# Substitutions in an antibody Fv directed at the toxin RelE

A protein surface that mixes exposed hydrocarbon with charged groups poses two problems at once: a binder must cover the nonpolar side chains while leaving each nearby charge either solvated or paired. The site considered here, on the addiction module toxin RelE from the Microgenomates group, is such a surface. Its helices and an adjoining strand present leucine, isoleucine and phenylalanine among several lysines and arginines.

The target sequence is: MFKYEFTSKSLKQLRKLDRNIQFKIINKLDEICSHEKLSANANIEHLTNFKIGEYRTRIGNYRIIFDLENDTLVILKVGHRKDVYK

The starting antibody Fv is: VH: EVQLVESGGGLVKPGGSLRLSCAASGFTFSNAWMNWVRQAPGKGLEWVGRIKSKADGYPTDYAAPVKGRFTISRDDSKNTLYLQMNSLKSEDTAVYYCTTDPDDDSDDDGTDYWGQGTLVTVSS VL: QSVLTQPPSVSGAPGQRVTISCTGSSSNYIFLGLVYWYQQLPGTAPKLIIYGNTFRASGVPDRFSASKSGPSASLAITGLQAEDEADYYCQSGDSSSNNLEVFGTGTKVTVL

Modelled complex:
Amino acid sequence: MFKYEFTSKSLKQLRKLDRNIQFKIINKLDEICSHEKLSANANIEHLTNFKIGEYRTRIGNYRIIFDLENDTLVILKVGHRKDVYK
Amino acid sequence: EVQLVESGGGLVKPGGSLRLSCAASGFTFSNAWMNWVRQAPGKGLEWVGRIKSKADGYPTDYAAPVKGRFTISRDDSKNTLYLQMNSLKSEDTAVYYCTTDPDDDSDDDGTDYWGQGTLVTVSS
Amino acid sequence: QSVLTQPPSVSGAPGQRVTISCTGSSSNYIFLGLVYWYQQLPGTAPKLIIYGNTFRASGVPDRFSASKSGPSASLAITGLQAEDEADYYCQSGDSSSNNLEVFGTGTKVTVL
């Protein structure tokens, strides 16, 4: 079973989003972590040409960038696609 | 250092009105979202409502038991939060706290501030 | 009807571990949002101890920890001390409305 944790930076990013978007992001992360294997999540991309993080997933126009450390998704960035890569 | 000081509590009859104030200092008040939280004697915490910052345009939200009767406002030039309470009921008897979650991107994560509370008693 | 349910009380001897659960119990609640935990010592205002599901507030000893799993959150106090005797509340957003906040029902921790 996977778990996820925010960093201080990504938590601040999440808290600035509208509450309905916060719930969508949190529910997405809970769903991803409900699977025994990360590969069971078709909506996860491994990033090879970005220095922003190892993985990306999305919900609508929003992006979640994370590293995988053992069984923990360390959430590095969350935000609208127009902002999250800056 | 941050301070929040509530005032204006007291005894009021059912159907009456009362206005609470919360004086704030030690942070940039206009950037902060402000809440009112109440606690009836011997009971748990109950969120009353929130007013967002100047940048958000000051939207307010209220818990169902007080919606339509209570109004949250703020005066950023005076660093003061207000709670106007109308049509008071015995169920509104509580200590009322103002709270802040200062809106900033600084390293002050995990701080919120609470006032000491002010007692409102609604009784015949 | 949005309620965060906590046990009314838990108790432990000094040095023991206690846990406090926080679970959504509305027909519209499936998962919690971000979860915050507050300690209220007798006769005082509440104090934030945990924010953002797992982060300790400034000055909070590391014997306080928290976790979240789907619709449930938990606060753990290890090495229980007499000064930990207090009421504890979880707080989260109301999933039926993106603008409302809900406190849990509260848990009295008694140190035996």

All structures and binding effects described here are computed predictions, not experimental findings. Numbering runs sequentially along each chain and follows no antibody scheme. Binder residues are labelled VH or VL, and unlabelled residues belong to RelE. Each step modifies the reference, meaning the best design so far.

In the starting model, VH Asp101, Asp103 and Asp109 form salt bridges with the target's Arg15, Lys16 and Lys12, respectively. VL covers the nonpolar residues, while VL Lys68 pairs with Asp30 and VL Glu101 with Arg19.

## Step 1: VH D103Q with VL G33D/Y36Q

These substitutions replace VH Asp103, the partner of Lys16; VL Gly33, which grazes Phe23 and Ile26; and VL Tyr36, which just reaches Arg15. The resulting sequence is predicted to bind more loosely and is set aside. No reliable pose emerges, so the loss cannot be traced to a particular contact or substitution.

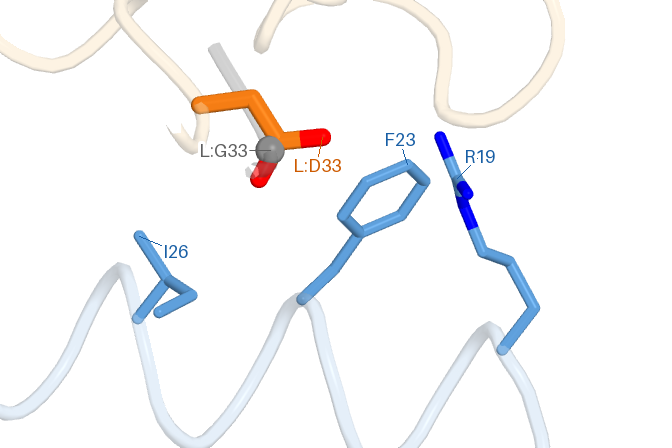
VL G33D near Arg19, Phe23 and Ile26, with the old side chain gray, the new one orange and target residues blue, as in all close-ups. Each close-up shows one of several predicted models, with close polar atoms joined by dashes; a bond that most other predictions lack is treated as absent in the text.

## Step 2: VH D107V with VL F55L/S92K

VL Phe55 in CDR-L2 rests against Phe6, Thr7 and Leu11, whereas VH Asp107 and VL Ser92 make no lasting target contact. Versus the reference, the combination is predicted to bind worse and is dropped. Its placement is uncertain, and altered packing cannot be separated from indirect effects on the loops.

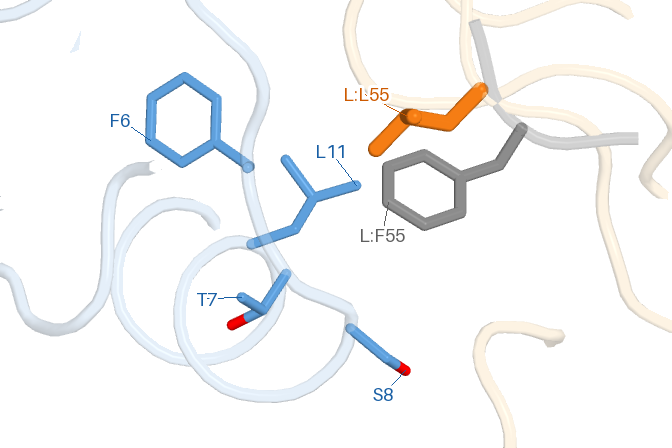
VL F55L beside Phe6, Thr7, Ser8 and Leu11.

## Step 3: VL L34Y

VL Leu34 in CDR-L1 sits among Phe6, Leu11, Leu14 and Ile26. Taken alone, L34Y is expected to bind less tightly than the reference, so leucine stays. The new contacts cannot be assigned, but a rigid phenol ring plausibly fits this nonpolar patch less well than a compact, branched side chain.

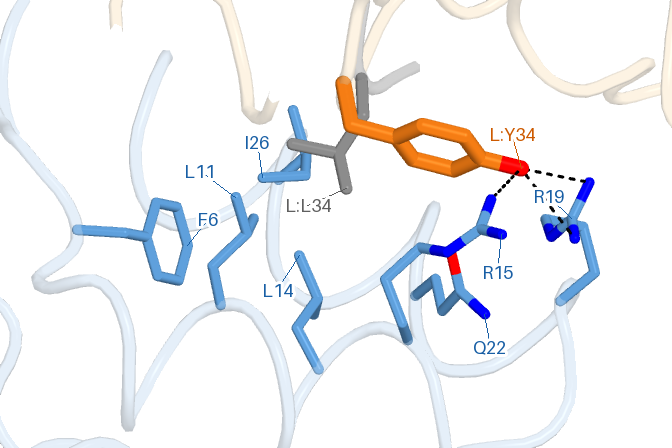
VL L34Y among target residues including Phe6, Leu11, Leu14 and Ile26.

## Step 4: VH D103W

Tryptophan replaces the CDR-H3 aspartate that pairs with Lys16. With D103W in place, modelled binding is about the same, and the reference stands. The indole lies against Lys16, while VL Phe31 loses its contact with Asn27. Packing on the lysine may compensate for the salt bridge, or that bridge may contribute little.

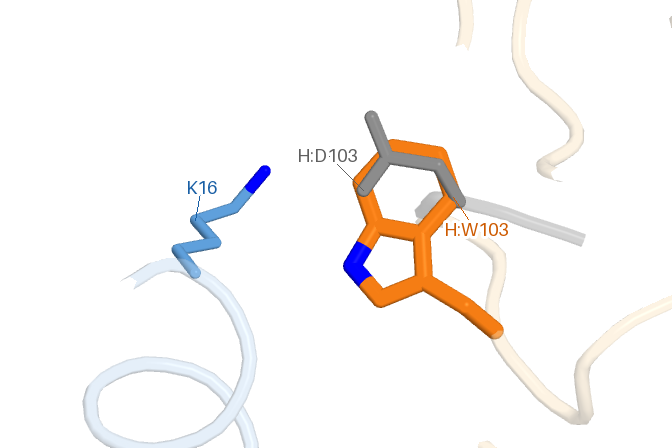
VH D103W beside Lys16, with the old binder superimposed on the new pose.

## Step 5: VL Q91V

Consider Q91V, at a CDR-L3 position with no persistent target contact. Relative to the reference, computed affinity is lowered, and glutamine is kept. The variant has no dependable pose, and direct contacts do not explain the loss; the glutamine may help support the loop.

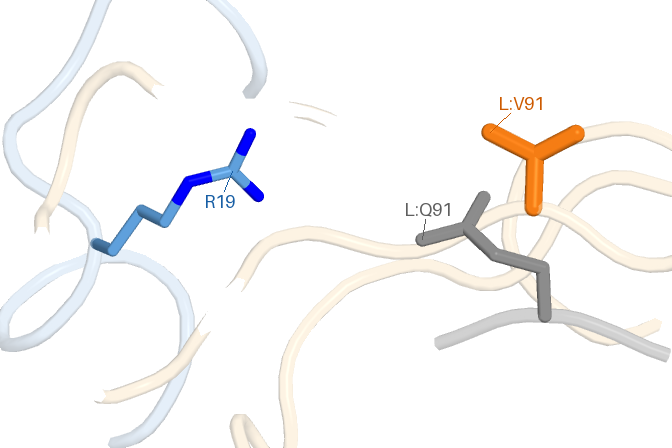
VL Q91V shown with Arg19.

## Step 6: VH D105E

This substitution lengthens a CDR-H3 aspartate that only brushes Lys12. The computed reading of D105E is a loss in affinity, leaving the reference unchanged. The bound geometry is unresolved, but since charge is conserved, side-chain length or loop conformation is the likelier cause.

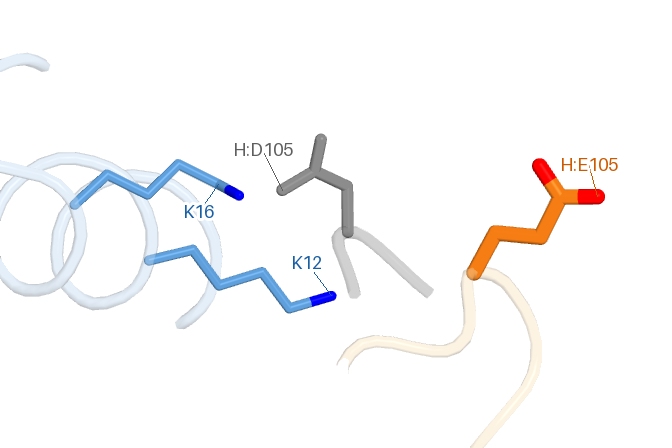
VH D105E near Lys12 and Lys16, superimposed on the earlier design's pose.

## Step 7: VL G33S

Serine adds a small side chain where VL Gly33 of CDR-L1 skims Phe23 and Ile26. The sequence containing G33S is predicted to bind more loosely and is not retained. It cannot be placed with confidence. A need for glycine's small size or backbone freedom would fit both this result and step 1.

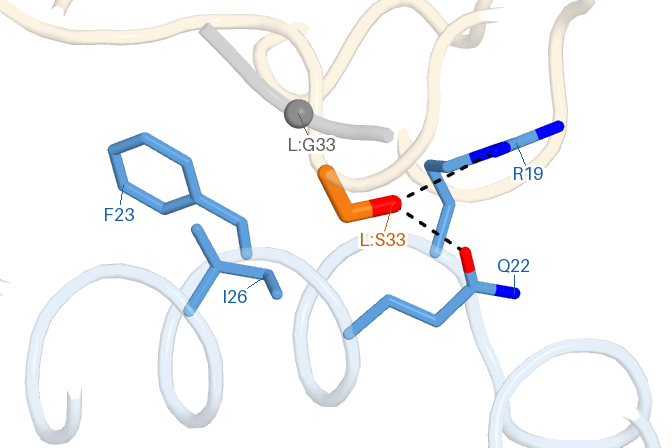
VL G33S near Arg19, Gln22, Phe23 and Ile26.

## Step 8: VL D94L

VL Asp94 in CDR-L3 makes only glancing contact with Phe23. Versus the reference, D94L is predicted to bind better, and it becomes the new reference. Leucine touches Phe23 just as lightly, so added packing does not explain the gain. Removing a carboxylate beside an aromatic ring may reduce the cost of shedding water.

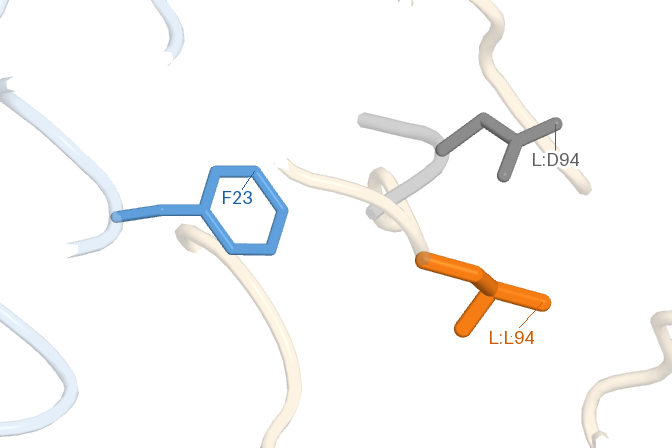
VL D94L beside Phe23.

## Step 9: VL F31L/L34S/L100G

In the new reference, VL Phe31 lies against Asn27 and Asp30, VL Leu34 meets Leu11, Leu14 and Ile26, and VL Leu100 grazes Arg19. Taken together, the substitutions are expected to loosen binding and are discarded. No trustworthy pose is available. Serine would plausibly cover the nonpolar patch poorly, although its effect is not isolated.

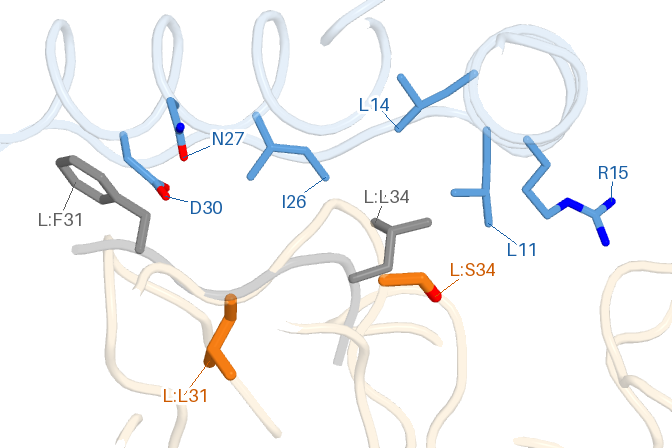
VL F31L/L34S on the earlier design's pose, with Leu11, Leu14, Arg15, Ile26, Asn27 and Asp30.

## Step 10: VH D103E

VH Asp103, now resting against Arg15, is extended by a methylene group. With D103E in place, predicted binding is about the same, so aspartate remains. The glutamate forms a backbone hydrogen bond with Arg15. Together with step 4, this suggests a position that tolerates quite different side chains.

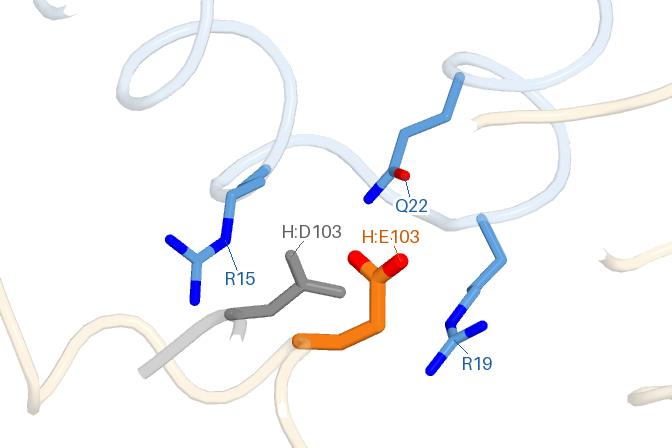
VH D103E near Arg15, Arg19 and Gln22.

## Step 11: VL L34F

Consider phenylalanine in place of VL Leu34, which contacts Leu11, Leu14 and Ile26. Relative to the reference, computed affinity is sharply lowered, and leucine is retained. The pose is uncertain, but because phenylalanine lacks tyrosine's hydroxyl, ring size or shape is the likely problem shared with step 3.

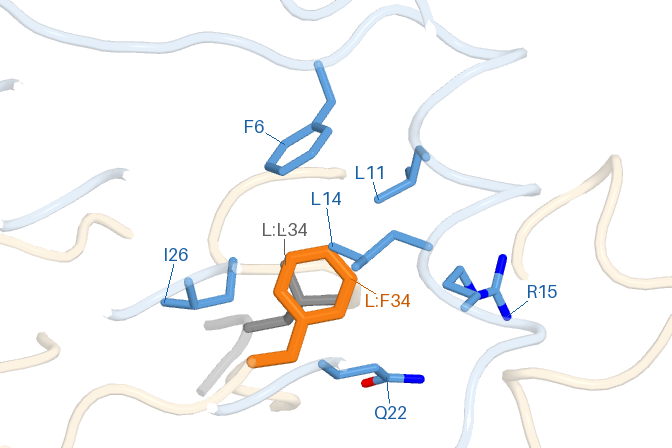
VL L34F among target residues including Phe6, Leu11, Leu14 and Ile26.

## Step 12: VL L34R

Arginine introduces a long, charged side chain where VL Leu34 meets the same aliphatic cluster. The modelled verdict on L34R is a large loss in affinity, and the reference holds. No new contacts can be established. Burying a positive charge in a nonpolar patch near Arg15 is probably costly, as is the added bulk.

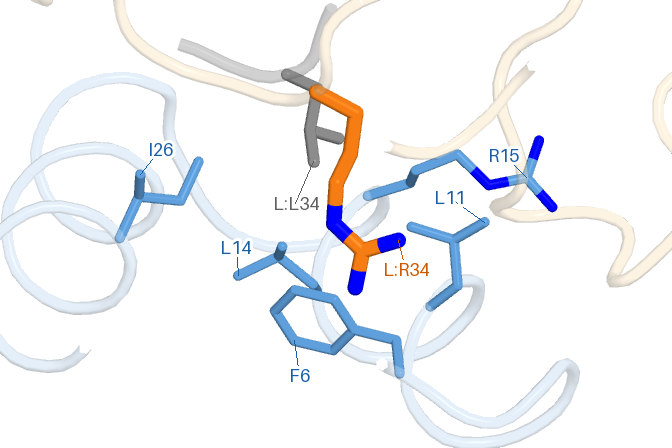
VL L34R on the earlier design's pose, with Phe6, Leu11, Leu14, Arg15 and Ile26.

## Step 13: VH R50P with VL Y51F/S95R

VH Arg50 in CDR-H2 lies near the like-charged Arg19, framework VL Tyr51 leans on Leu11, and VL Ser95 brushes Phe23. The sequence containing these substitutions is predicted to bind far more loosely and is rejected. Its pose is unresolved. Proline could distort the VH backbone, and the new arginine could be repelled by this basic surface, but neither is tested separately.

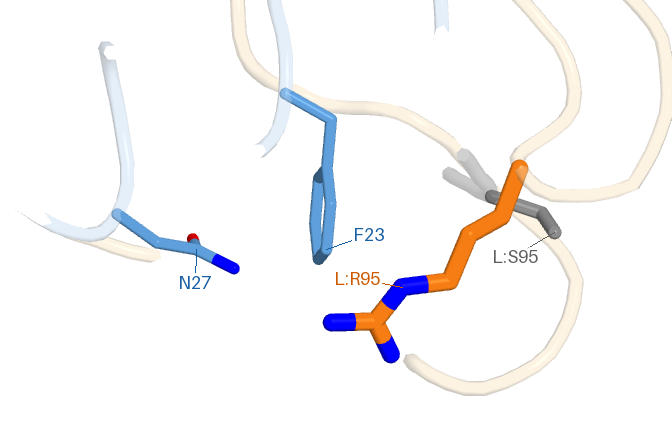
VL S95R near Phe23 and Asn27.

## Step 14: VL S95E

Glutamate replaces the CDR-L3 serine at the edge of Phe23. Versus the reference, S95E is predicted to bind about equally well and is not adopted. Contact with Phe23 stays marginal, suggesting that the carboxylate remains in solvent.

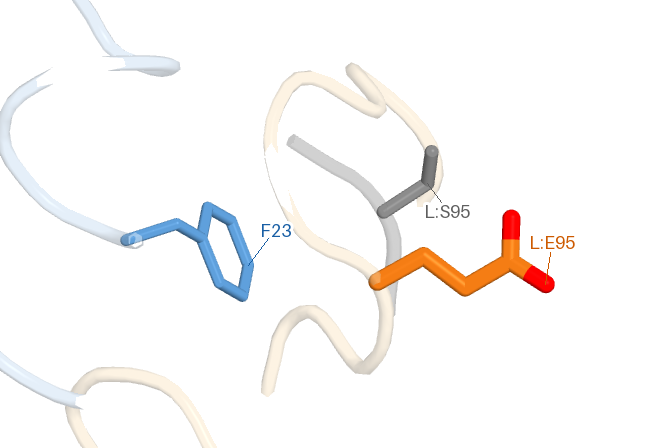
VL S95E beside Phe23.

## Step 15: VL F31T

VL Phe31 in CDR-L1 holds its ring against the polar Asn27 and Asp30. Taken alone, F31T is predicted to bind far more tightly, and it joins VL D94L in the reference. Threonine packs against Phe23 and hydrogen-bonds to Asp30, although VL Leu34 loses contact with Ile26. A small side chain bearing both methyl and hydroxyl groups appears well matched to this boundary between nonpolar and polar surface.

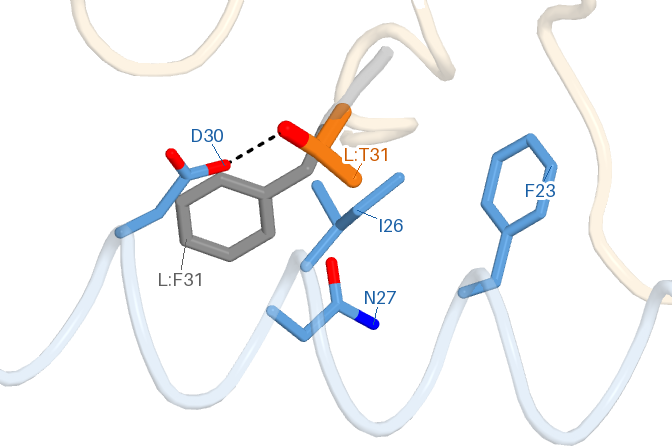
VL F31T with Phe23, Ile26, Asn27 and Asp30.

## Step 16: VL I30R/T54S/L100P

VL Ile30 has no stable target contact, VL Thr54 rests on Glu5, and VL Leu100 makes a backbone hydrogen bond with Arg19. With these substitutions in place, modelled binding is weaker, and the reference is kept. None of the new residues steadily engages RelE. VL Asn98 also loses its bond to Arg19, VH Asp103 gains a salt bridge there, and VL Leu34 trades Arg15 for Ile26. The lost contacts may outweigh those gained.

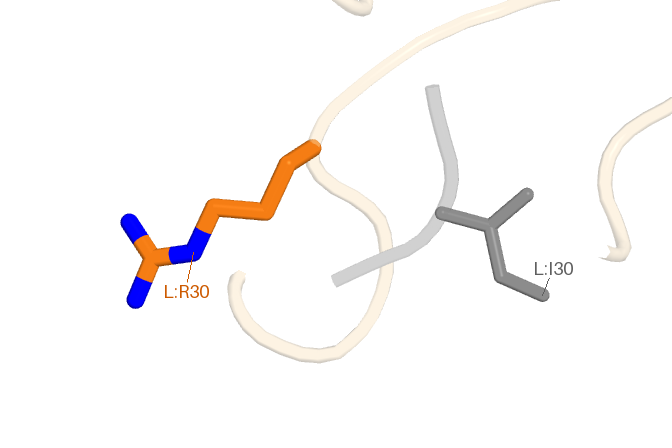
VL I30R with the old binder superimposed on the new pose and no target residue close enough to draw.

## Step 17: VL T54S

Consider T54S by itself, which removes a methyl group from the CDR-L2 residue touching Glu5. Relative to the reference, predicted affinity is lowered, so threonine stays. Serine does not maintain that contact, and VL Thr31 no longer packs against Phe23. The methyl group probably helps seat the loop on the target's strand, and its removal may contribute to the result of step 16.

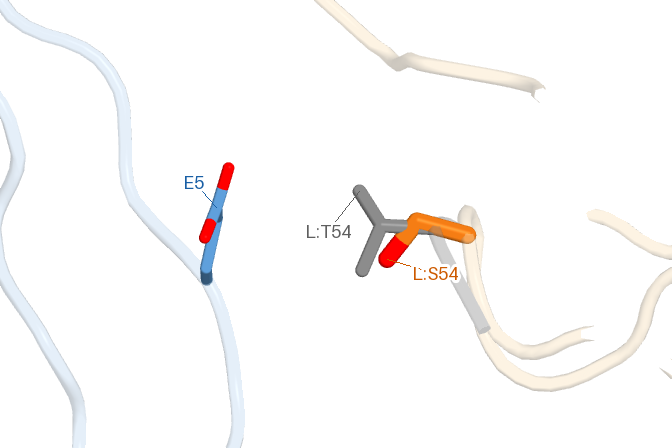
VL T54S beside Glu5.

## Step 18: VL Y51R/F55L/L100P

VL Tyr51 contacts Leu11, VL Phe55 spans Phe6, Thr7, Ser8 and Leu11, and VL Leu100 has its backbone bond with Arg19. The computed reading of this combination is a large gain in affinity, and it is carried forward.

VL Arg51 hydrogen-bonds to Ser8 despite the nearby positive charge of Lys12, VL Leu55 rests on Thr7, and VL Pro100 only skims Arg19. VL Asn98 and VL Glu101 lose their bonds to Arg19. Meanwhile, Arg15 gains packing from VH Trp33 and a salt bridge from VH Asp101, although it also approaches the like-charged VH Arg50. This shift toward Arg15 may underlie the gain, but no single substitution can be credited. F55L and L100P each appear earlier in unfavorable combinations, so those results do not rule out their components.

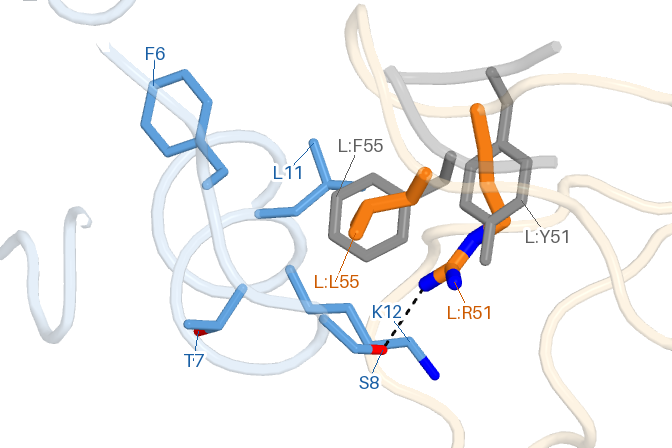
VL Y51R/F55L with Phe6, Thr7, Ser8, Leu11 and Lys12.

## The resulting design and the preferences of the site

The best design carries VL F31T/Y51R/F55L/D94L/L100P with VH unchanged. It is predicted to bind far better than the starting Fv, and its interface is modelled with confidence.

Its sequence is: VH: EVQLVESGGGLVKPGGSLRLSCAASGFTFSNAWMNWVRQAPGKGLEWVGRIKSKADGYPTDYAAPVKGRFTISRDDSKNTLYLQMNSLKSEDTAVYYCTTDPDDDSDDDGTDYWGQGTLVTVSS VL: QSVLTQPPSVSGAPGQRVTISCTGSSSNYITLGLVYWYQQLPGTAPKLIIRGNTLRASGVPDRFSASKSGPSASLAITGLQAEDEADYYCQSGLSSSNNPEVFGTGTKVTVL

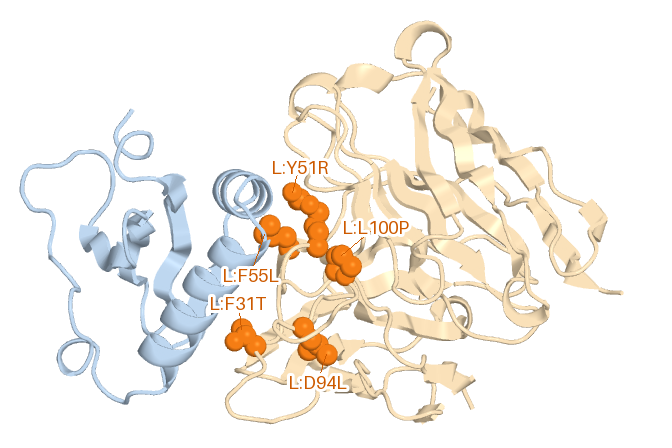
The whole final complex, with RelE pale blue, the binder pale orange and side chains that differ from the start as orange spheres.

The predictions favor a compact aliphatic side chain at the center, where VL Leu34 meets Phe6, Leu11, Leu14 and Arg15. Beside it they favor glycine at VL 33, threonine at VL 31 against Phe23, Ile26 and Asn27, and threonine at VL 54 against Glu5. Leucine is preferred to aspartate at VL 94, which in the final model makes a backbone hydrogen bond with Arg19. VL Arg51, Leu55 and Pro100 are supported only as a set.

Complementary charges surround this center in the model: VH Asp101, Asp105 and Asp108 pair with the target's Arg15, Lys16 and Lys12, respectively, and VL Lys68 pairs with Asp30. VH 103 and VL 95 tolerate some variation. The predictions argue against aromatic residues or arginine at VL 34, an added side chain at VL 33, trimming VL Thr54, lengthening VH Asp105, and replacing VL Gln91 with valine.